# Side-chain changes in a nanobody against an XRE family regulator

A helical glutamate near the end of the target chain stands out at this site, offering a negative charge beside another glutamate and close to the terminal serine. The target is a DNA-binding XRE family transcriptional regulator from Sphingobacterium, possibly just one domain of it, and the binder is a nanobody. All structures and changes in binding described here come from computation, not measurement.

Target: MKIGNTIKGLRKSQGLNQSELSEKAGITQTALSQIEGNKKFPSQNTLEAISAALGVTNAAIYIMSATVDDVPAENRETFKKVYPSLKNMLEELFIS

Starting nanobody: EVQLVESGGGLVQAGGSLRLSCVASGITISNAGMAWYRQPPGNERDWVATIRIRGTRYADSVKGRFTVSRDNAKNTLYLQMNSLEPEDTATYYCWDIFNDIWGQGTLVTVSS

Modelled complex:
Amino acid sequence: MKIGNTIKGLRKSQGLNQSELSEKAGITQTALSQIEGNKKFPSQNTLEAISAALGVTNAAIYIMSATVDDVPAENRETFKKVYPSLKNMLEELFIS
Amino acid sequence: EVQLVESGGGLVQAGGSLRLSCVASGITISNAGMAWYRQPPGNERDWVATIRIRGTRYADSVKGRFTVSRDNAKNTLYLQMNSLEPEDTATYYCWDIFNDIWGQGTLVTVSS
């Protein structure tokens, strides 16, 4: 699971730079950069602030953040084939 | 294999128009959050527009001049660019946001 990739994607999809999102979320730009780079996992309060600033829920970030490594080994080839389309459906359900 | 391939770039005079295409293969993009980015010569990539099922958003610098659309039957994303300015000169990339897939880009040069 790489929530930093999802946070970065949501930020960039709204045309926000790191300074703008970090200010809106009430955190430092350095903290945001580490979170987006998957170098630091945010606290619950920090994730709530980021999610609120992006207009999404924490659940949406978690659900959109699955990677092939989160899947049992026997299902990974199926995951690779279906996940891009599945991810589009999850986006429709969880990202407004 | 999953690919996004942009086309339609070229040389155009200021005030002119171009339509860029981004053809997806190996994935369906009909409901996907997609974006256009551009990279001016010697600069970083700048956001241009985002299209999602519930609407589109545009950078202030392109509002009213650029329009994003998609043709689900052709699995293709479009960027219609009108009233082009020299500052629009860039390599334009399409991006599947949540699958994190980028095209290779198409060059647009706007001469004064």
């Amino acid at each position: 699971m790489k929530i930093g990739n999802t946070i970065k994607g949501l930020r960039k999809s709204q045309g926000l730079n790191q300074s703008e999102l970090s200010e809106k979320a009430g955190i430092t730009q350095t903290a945001l950069s580490q979170i987006e780079g998957n170098k630091k996992f945010p606290s619950q309060n920090t994730l709530e602030a980021i999610s609120a600033a992006l207009g999404v829920t924490n659940a949406a970030i978690y659900i959109m953040s699955a990677t092939v490594d989160d899947v049992p080994a026997e299902n990974r080839e199926t995951f690779k084939k279906v996940y891009p389309s599945l991810k589009n459906m999850l986006e429709e359900l969880f990202i407004s | 294999e999953v690919q996004l391939v942009e086309s339609g770039g070229g040389l155009v005079q200021a005030g002119g128009s171009l339509r860029l295409s981004c053809v997806a293969s190996g994935i369906t993009i009909s409901n996907a959050g997609m974006a256009w980015y551009r990279q001016p010569p010697g600069n970083e990539r700048d956001w241009v527009a985002t299209i999602r099922i519930r609407g589109t958003r545009y950078a202030d610098s392109v509002k009213g001049r650029f329009t994003v659309s998609r043709d689900n039957a052709k699995n293709t994303l479009y960027l219609q660019m009108n009233s082009l300015e020299p500052e629009d000169t860039a390599t334009y990339y399409c991006w599947d946001i949540f699958n994190d897939i980028w095209g290779q880009g198409t060059l647009v040069t706007v001469s004064s």

Numbering is sequential along each chain, with no antibody scheme. That glutamate is target E91, and the site also takes in a helix bearing target G9, K12 and S13. Each mutant changes the binder and is compared with the baseline, the best design so far.

## R52K, I53F, R57Y and F98Y

Together, R52K, I53F, R57Y and F98Y are predicted to impair binding severely. In the baseline, R52 in CDR2 forms a salt bridge with target E91, while F98 in CDR3 lies against target L10, M64, K87 and E91. Lysine keeps the charge with less reach, and tyrosine adds a hydroxyl in partly nonpolar surroundings. Either could matter, but the mutant cannot be placed reliably.

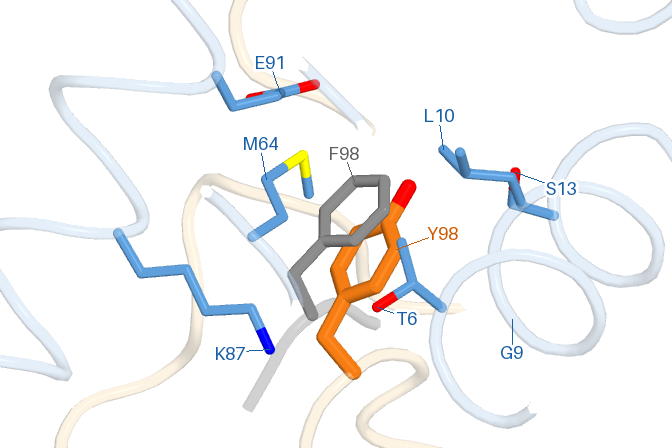
F98Y near target L10, M64, K87 and E91, with the old side chain gray, the new one orange and target residues blue. The close-ups each come from a single predicted structure, whose polar contacts are dashed; a bond that most other predictions lack is treated as absent in the text.

## N31H and G33R

With N31H and G33R in CDR1, the modelled interaction gets weaker. Binder N31 only grazes target E92, and G33 hydrogen-bonds to target E91 through its backbone. A new arginine might compete with binder R52 for that glutamate, though no dependable pose confirms this.

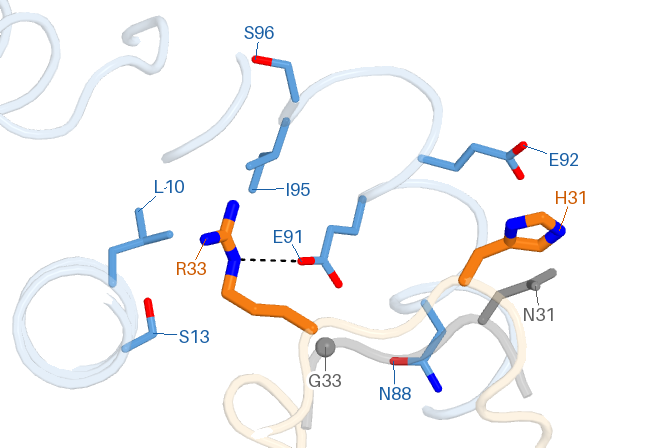
G33R and N31H near target E91, E92 and S96.

## T28S and G33T

The pair T28S and G33T is expected to hurt. Both original residues bond through their backbones, to target N88 and E91 respectively. Branching at position 33 could disturb the loop, but the new arrangement is uncertain.

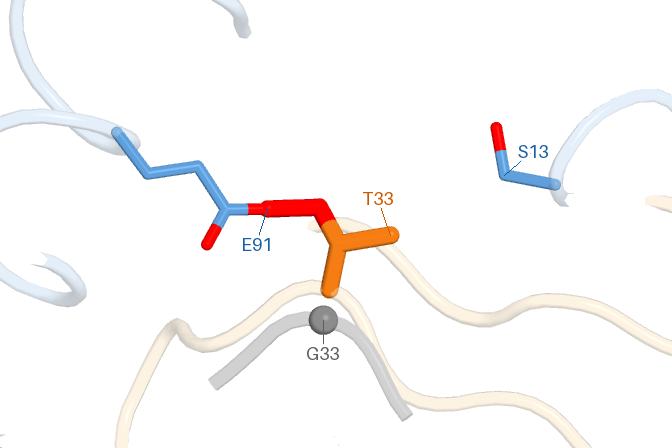
G33T with target S13 and E91.

## T28I, N31R, I53R and R57P

Combining T28I, N31R, I53R and R57P is predicted to be deleterious. Binder I53 gives up a nonpolar side chain that rests on target E92, and proline constrains CDR2. Extra arginines near an acidic patch evidently guarantee nothing, although the mutant's contacts are unresolved.

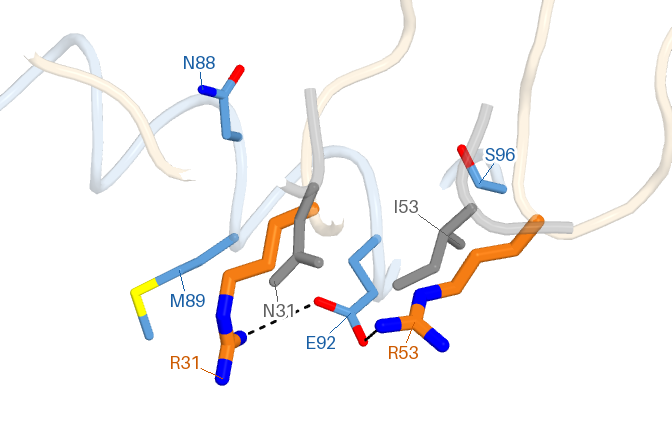
N31R and I53R near target N88, E92 and S96.

## R52H, I97V and F98A

R52H, I97V and F98A are predicted to improve binding greatly, and this mutant becomes the baseline. H52 rests against target E91 and S96 without the former salt bridge. V97 keeps target S13 but loses G9. A98 leaves target L10 and M64 while retaining the backbone hydrogen bond to K87.

Elsewhere, binder A32 and N99 gain contacts with target N88. Smaller side chains may let the loops settle closer, though no single change can be credited.

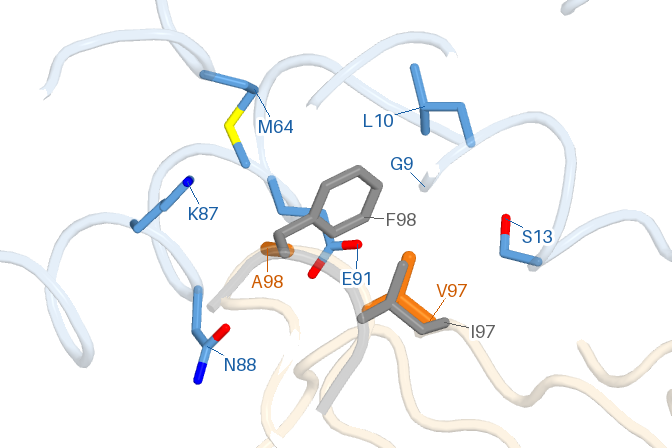
F98A and I97V among target G9, L10, S13, M64, K87 and E91.

## I27P, I29V, D96S and N99D

The modelled interaction gets much weaker with I27P, I29V, D96S and N99D. In the baseline, I27 touches target P84, D96 hydrogen-bonds to target N88, and N99 bonds to both. Aspartate lacks the amide donor that a backbone carbonyl needs, a plausible cost, but no trustworthy pose emerges.

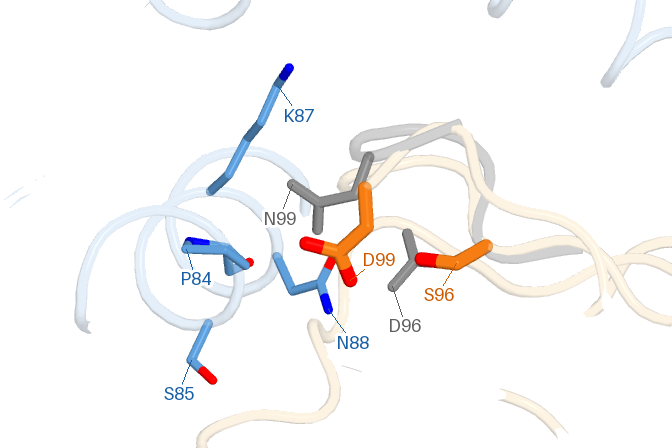
N99D and D96S laid onto the earlier design's pose, near target P84, K87 and N88.

## N31H and D96L

N31H with D96L is expected to help, and both are carried forward. Where asparagine hardly reached target E92, H31 now lies against it and forms a hydrogen bond. L96 gives up aspartate's bond to target N88, and binder N99 loses its bond to the target P84 backbone. The new histidine contact may outweigh these losses, or removing an acid may itself contribute.

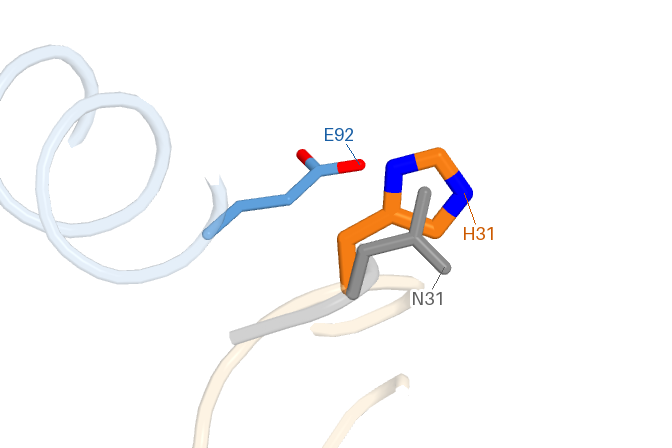
N31H beside target E92.

## A32P and W95P

Introducing A32P and W95P is predicted to be strongly deleterious. Binder A32 sits against target N88, and W95 in CDR3 covers target G9, K12 and S13. Prolines restrict the backbone and cannot replace a broad aromatic face. These are likely costs, since the pose itself is undetermined.

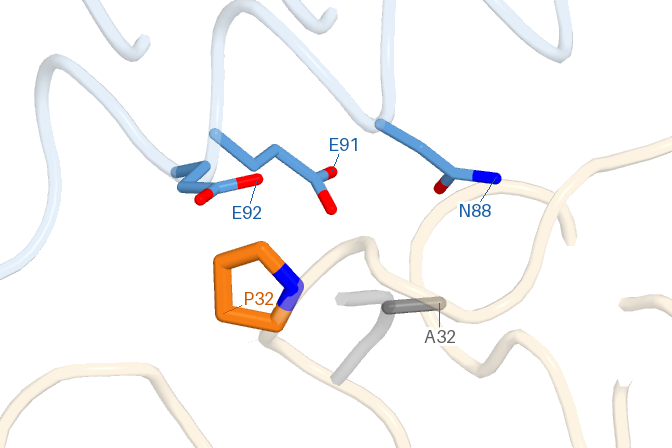
A32P near target N88, E91 and E92.

## A32S, W95D and L96R

A32S, W95D and L96R together are expected to hurt considerably. Again the tryptophan goes, this time for a small acid that is costly to bury. Losing its cover over target G9, K12 and S13 could explain both mutants, but this one also lacks a reliable structure.

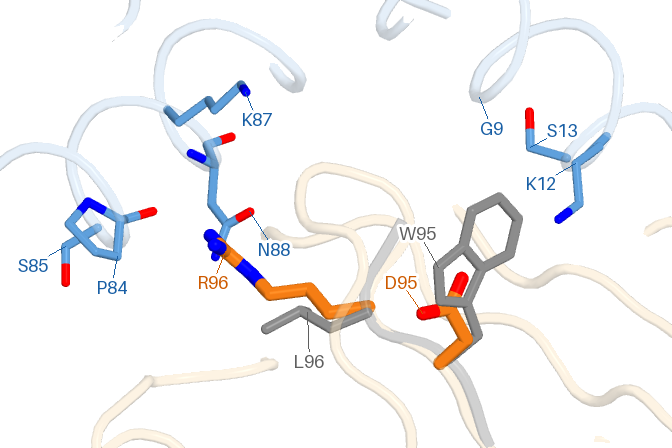
W95D and L96R laid onto the earlier design's pose, near target G9, K12, S13 and N88.

## T50S and R54E

Under T50S and R54E, the modelled interaction weakens sharply. In CDR2, T50 touches target S13 and bonds to its backbone, while R54 lies against target S96. Serine removes a methyl group, and glutamate brings negative charge toward an acidic region. The model leaves the actual contacts unclear.

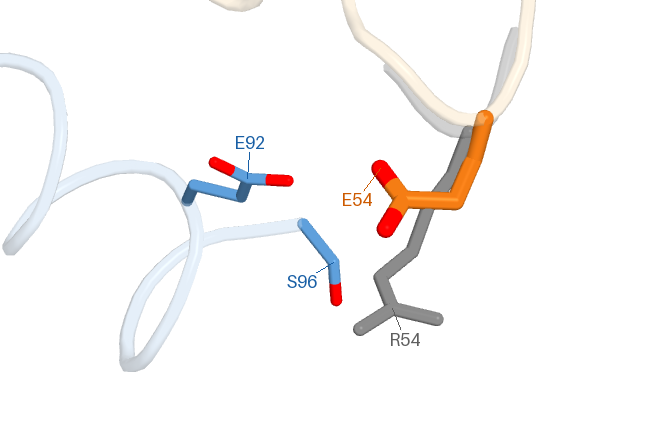
R54E near target E92 and S96.

## T50S and N99F

Pairing T50S with N99F is predicted to impair binding heavily. Phenylalanine cannot reproduce the hydrogen bond from binder N99 to target N88. With T50S present again and no settled pose, the blame cannot be divided.

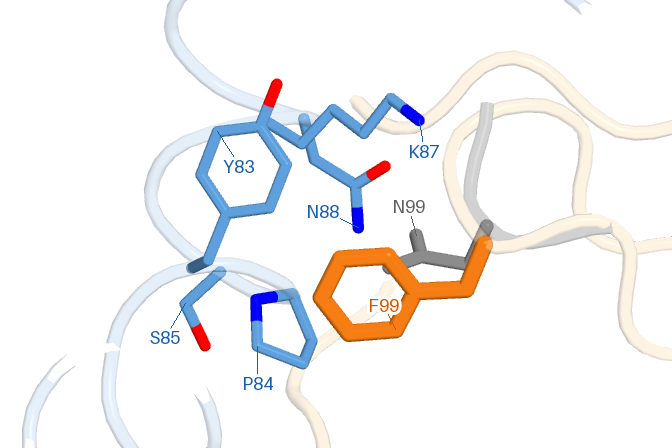
N99F laid onto the earlier design's pose, near target P84, K87 and N88.

## L96E and N99L

A large loss of binding is predicted for L96E with N99L. Binder L96 scarcely meets target N88, whereas N99 hydrogen-bonds to it. Leucine is close to asparagine in size but nonpolar, which suggests that the amide matters, although the mutant's placement is doubtful.

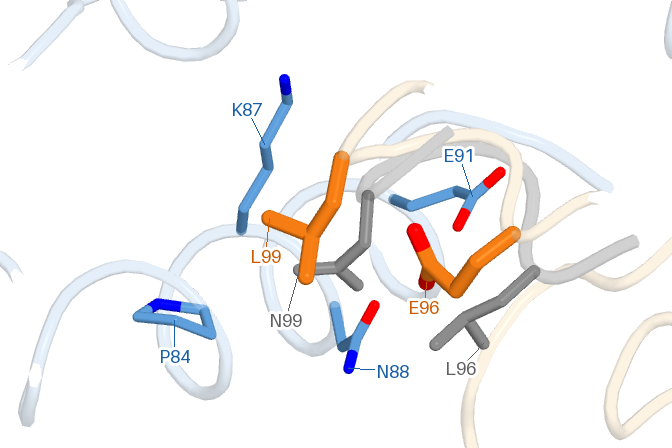
N99L and L96E near target P84, K87, N88 and E91.

## G33N, R54N, L96Q and N99Y

The set G33N, R54N, L96Q and N99Y is expected to hurt badly. Tyrosine can hydrogen-bond, but it may be too bulky for the place N99 occupies beside target P84 and N88. With several changes and no credible pose, this remains an inference.

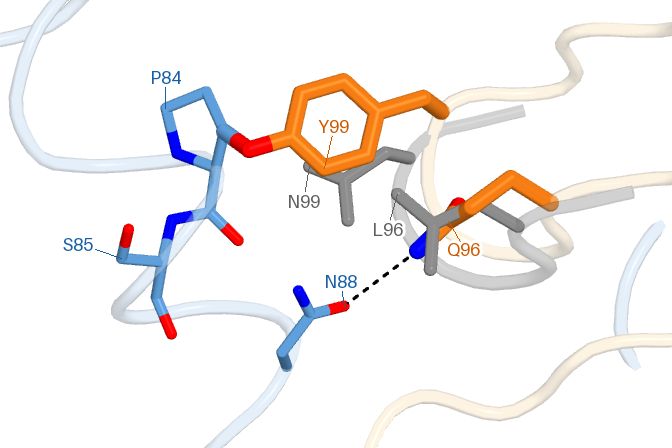
N99Y and L96Q near target P84, S85 and N88.

## G33R, R54S, G55N and R57T

The modelled interaction gets stronger with G33R, R54S, G55N and R57T, giving a new baseline. R33 replaces glycine's backbone bond to target E91 with a salt bridge and also bonds to the target S96 backbone. S54 and T57 let go of target S96 and Q14 respectively, while N55 just brushes S96. Binder W47 and H52 gain hydrogen bonds to the backbone of target S13 and S96, in that order.

G33R earlier appeared in a mutant predicted to be weaker, with binder R52 and F98 still present. Their replacement may have made room for it, though the accompanying changes differ too.

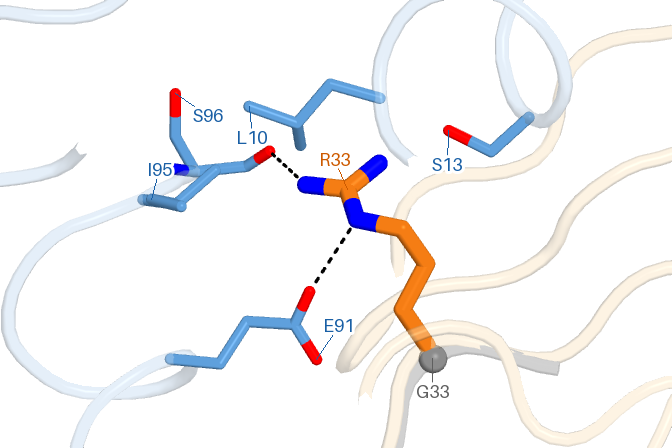
G33R among target S13, E91, I95 and S96.

## T28D, R33G and A98S

T28D, R33G and A98S are predicted to be highly deleterious. D28, like the threonine before it, makes no lasting contact. Removing R33 erases its links to target E91 and S96, and binder H31 loses target E92. S98 gains a hydrogen bond to target E91, and binder G33, H52 and I53 bond to target E92, but these apparently cannot compensate.

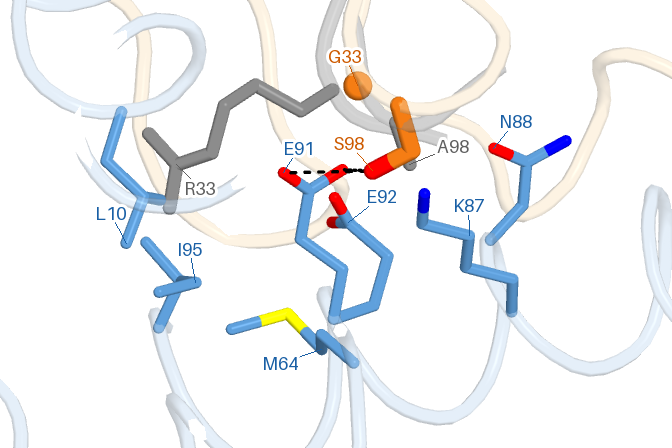
A98S and R33G near target K87, N88, E91 and E92.

## A32N and N55D

A32N plus N55D is predicted to impair binding markedly. N32 adds a hydrogen bond to target N88, while D55 loses a faint contact with target S96. Binder R33 loses its salt bridge to target E91, and W47 its bond to the target S13 backbone. A local gain thus seems to be outweighed by disruption elsewhere.

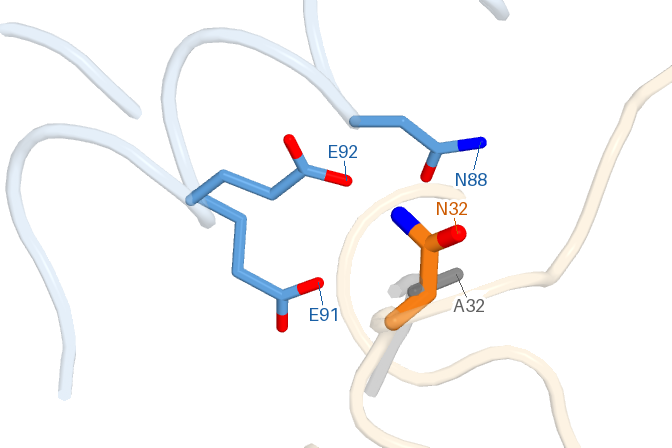
A32N near target N88, E91 and E92.

## H31T, N55G and T57R

With H31T, N55G and T57R, the modelled interaction gets weaker. T31 preserves the hydrogen bond to target E92, G55 makes no lasting contact, and R57 regains target Q14. However, binder A32 leaves target N88, H52 leaves target E91, and W47 loses its bond to target S13. These indirect losses may explain the result.

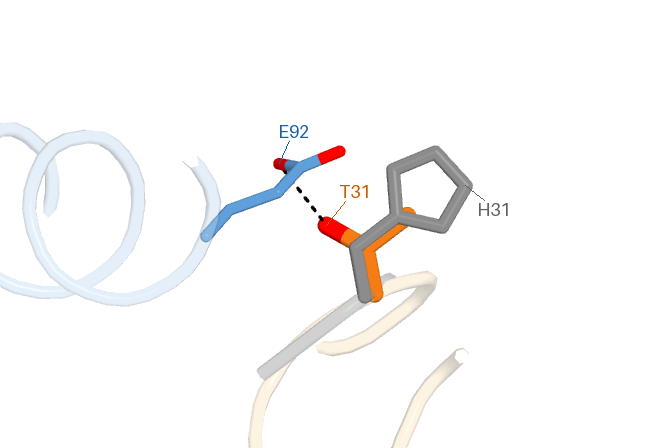
H31T beside target E92.

## H31R, R33W and A98E

H31R, R33W and A98E are expected to hurt substantially. Tryptophan cannot form the salt bridge that R33 makes with target E91, and E98 would put another acid nearby. Both look unfavorable, though the prediction offers no firm pose.

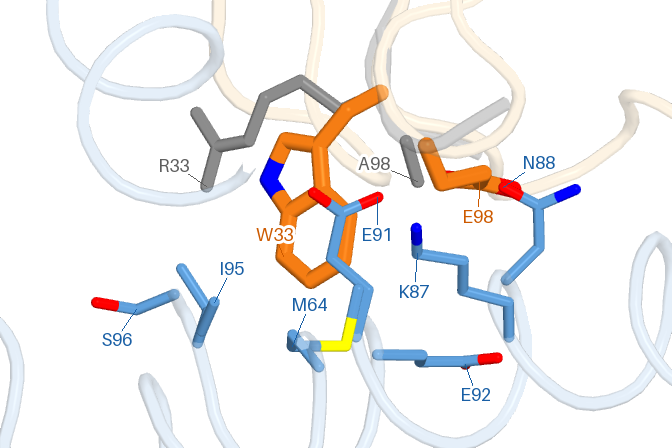
R33W and A98E laid onto the earlier design's pose, near target K87, E91, E92 and S96.

## What this target wants from a binder

The best design carries N31H, G33R, R52H, R54S, G55N, R57T, D96L, I97V and F98A. It is predicted to bind far more strongly than the start, with a confidently modelled interface.

Final nanobody: EVQLVESGGGLVQAGGSLRLSCVASGITISHARMAWYRQPPGNERDWVATIHISNTTYADSVKGRFTVSRDNAKNTLYLQMNSLEPEDTATYYCWLVANDIWGQGTLVTVSS

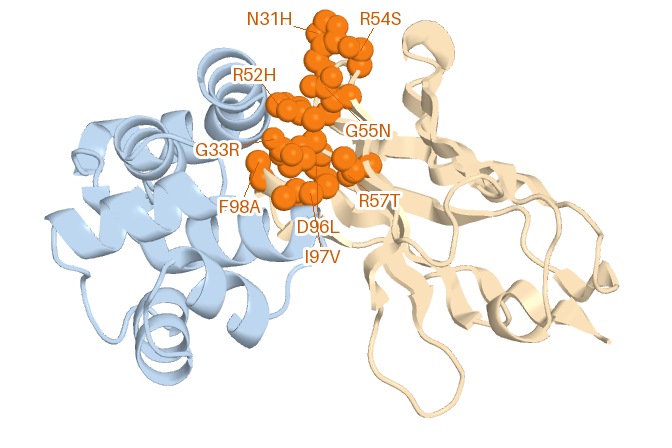
The final complex, with the target pale blue, the binder pale orange and side chains that differ from the start as orange spheres.

At the target's acidic end, the predictions favor arginine at binder position 33 for target E91 and S96, accompanied by histidine at 52. Target E92 suits a hydrogen-bonding histidine at binder 31, with I53 alongside. Along target P84 to N88, the favored binder residues are small alanines at 32 and 98, nonpolar I27, and an amide at 99 that bonds to target N88 and, in the final model, the P84 backbone.

Target G9 to G15 is covered by binder aromatics Y37, W47 and W95, together with T50 and a compact V97. The predictions argue against losing W95, replacing N99, placing prolines in the loops, or adding acids near the target's glutamates. Because every mutant combines changes, these preferences apply to combinations and remain inferences for any single position.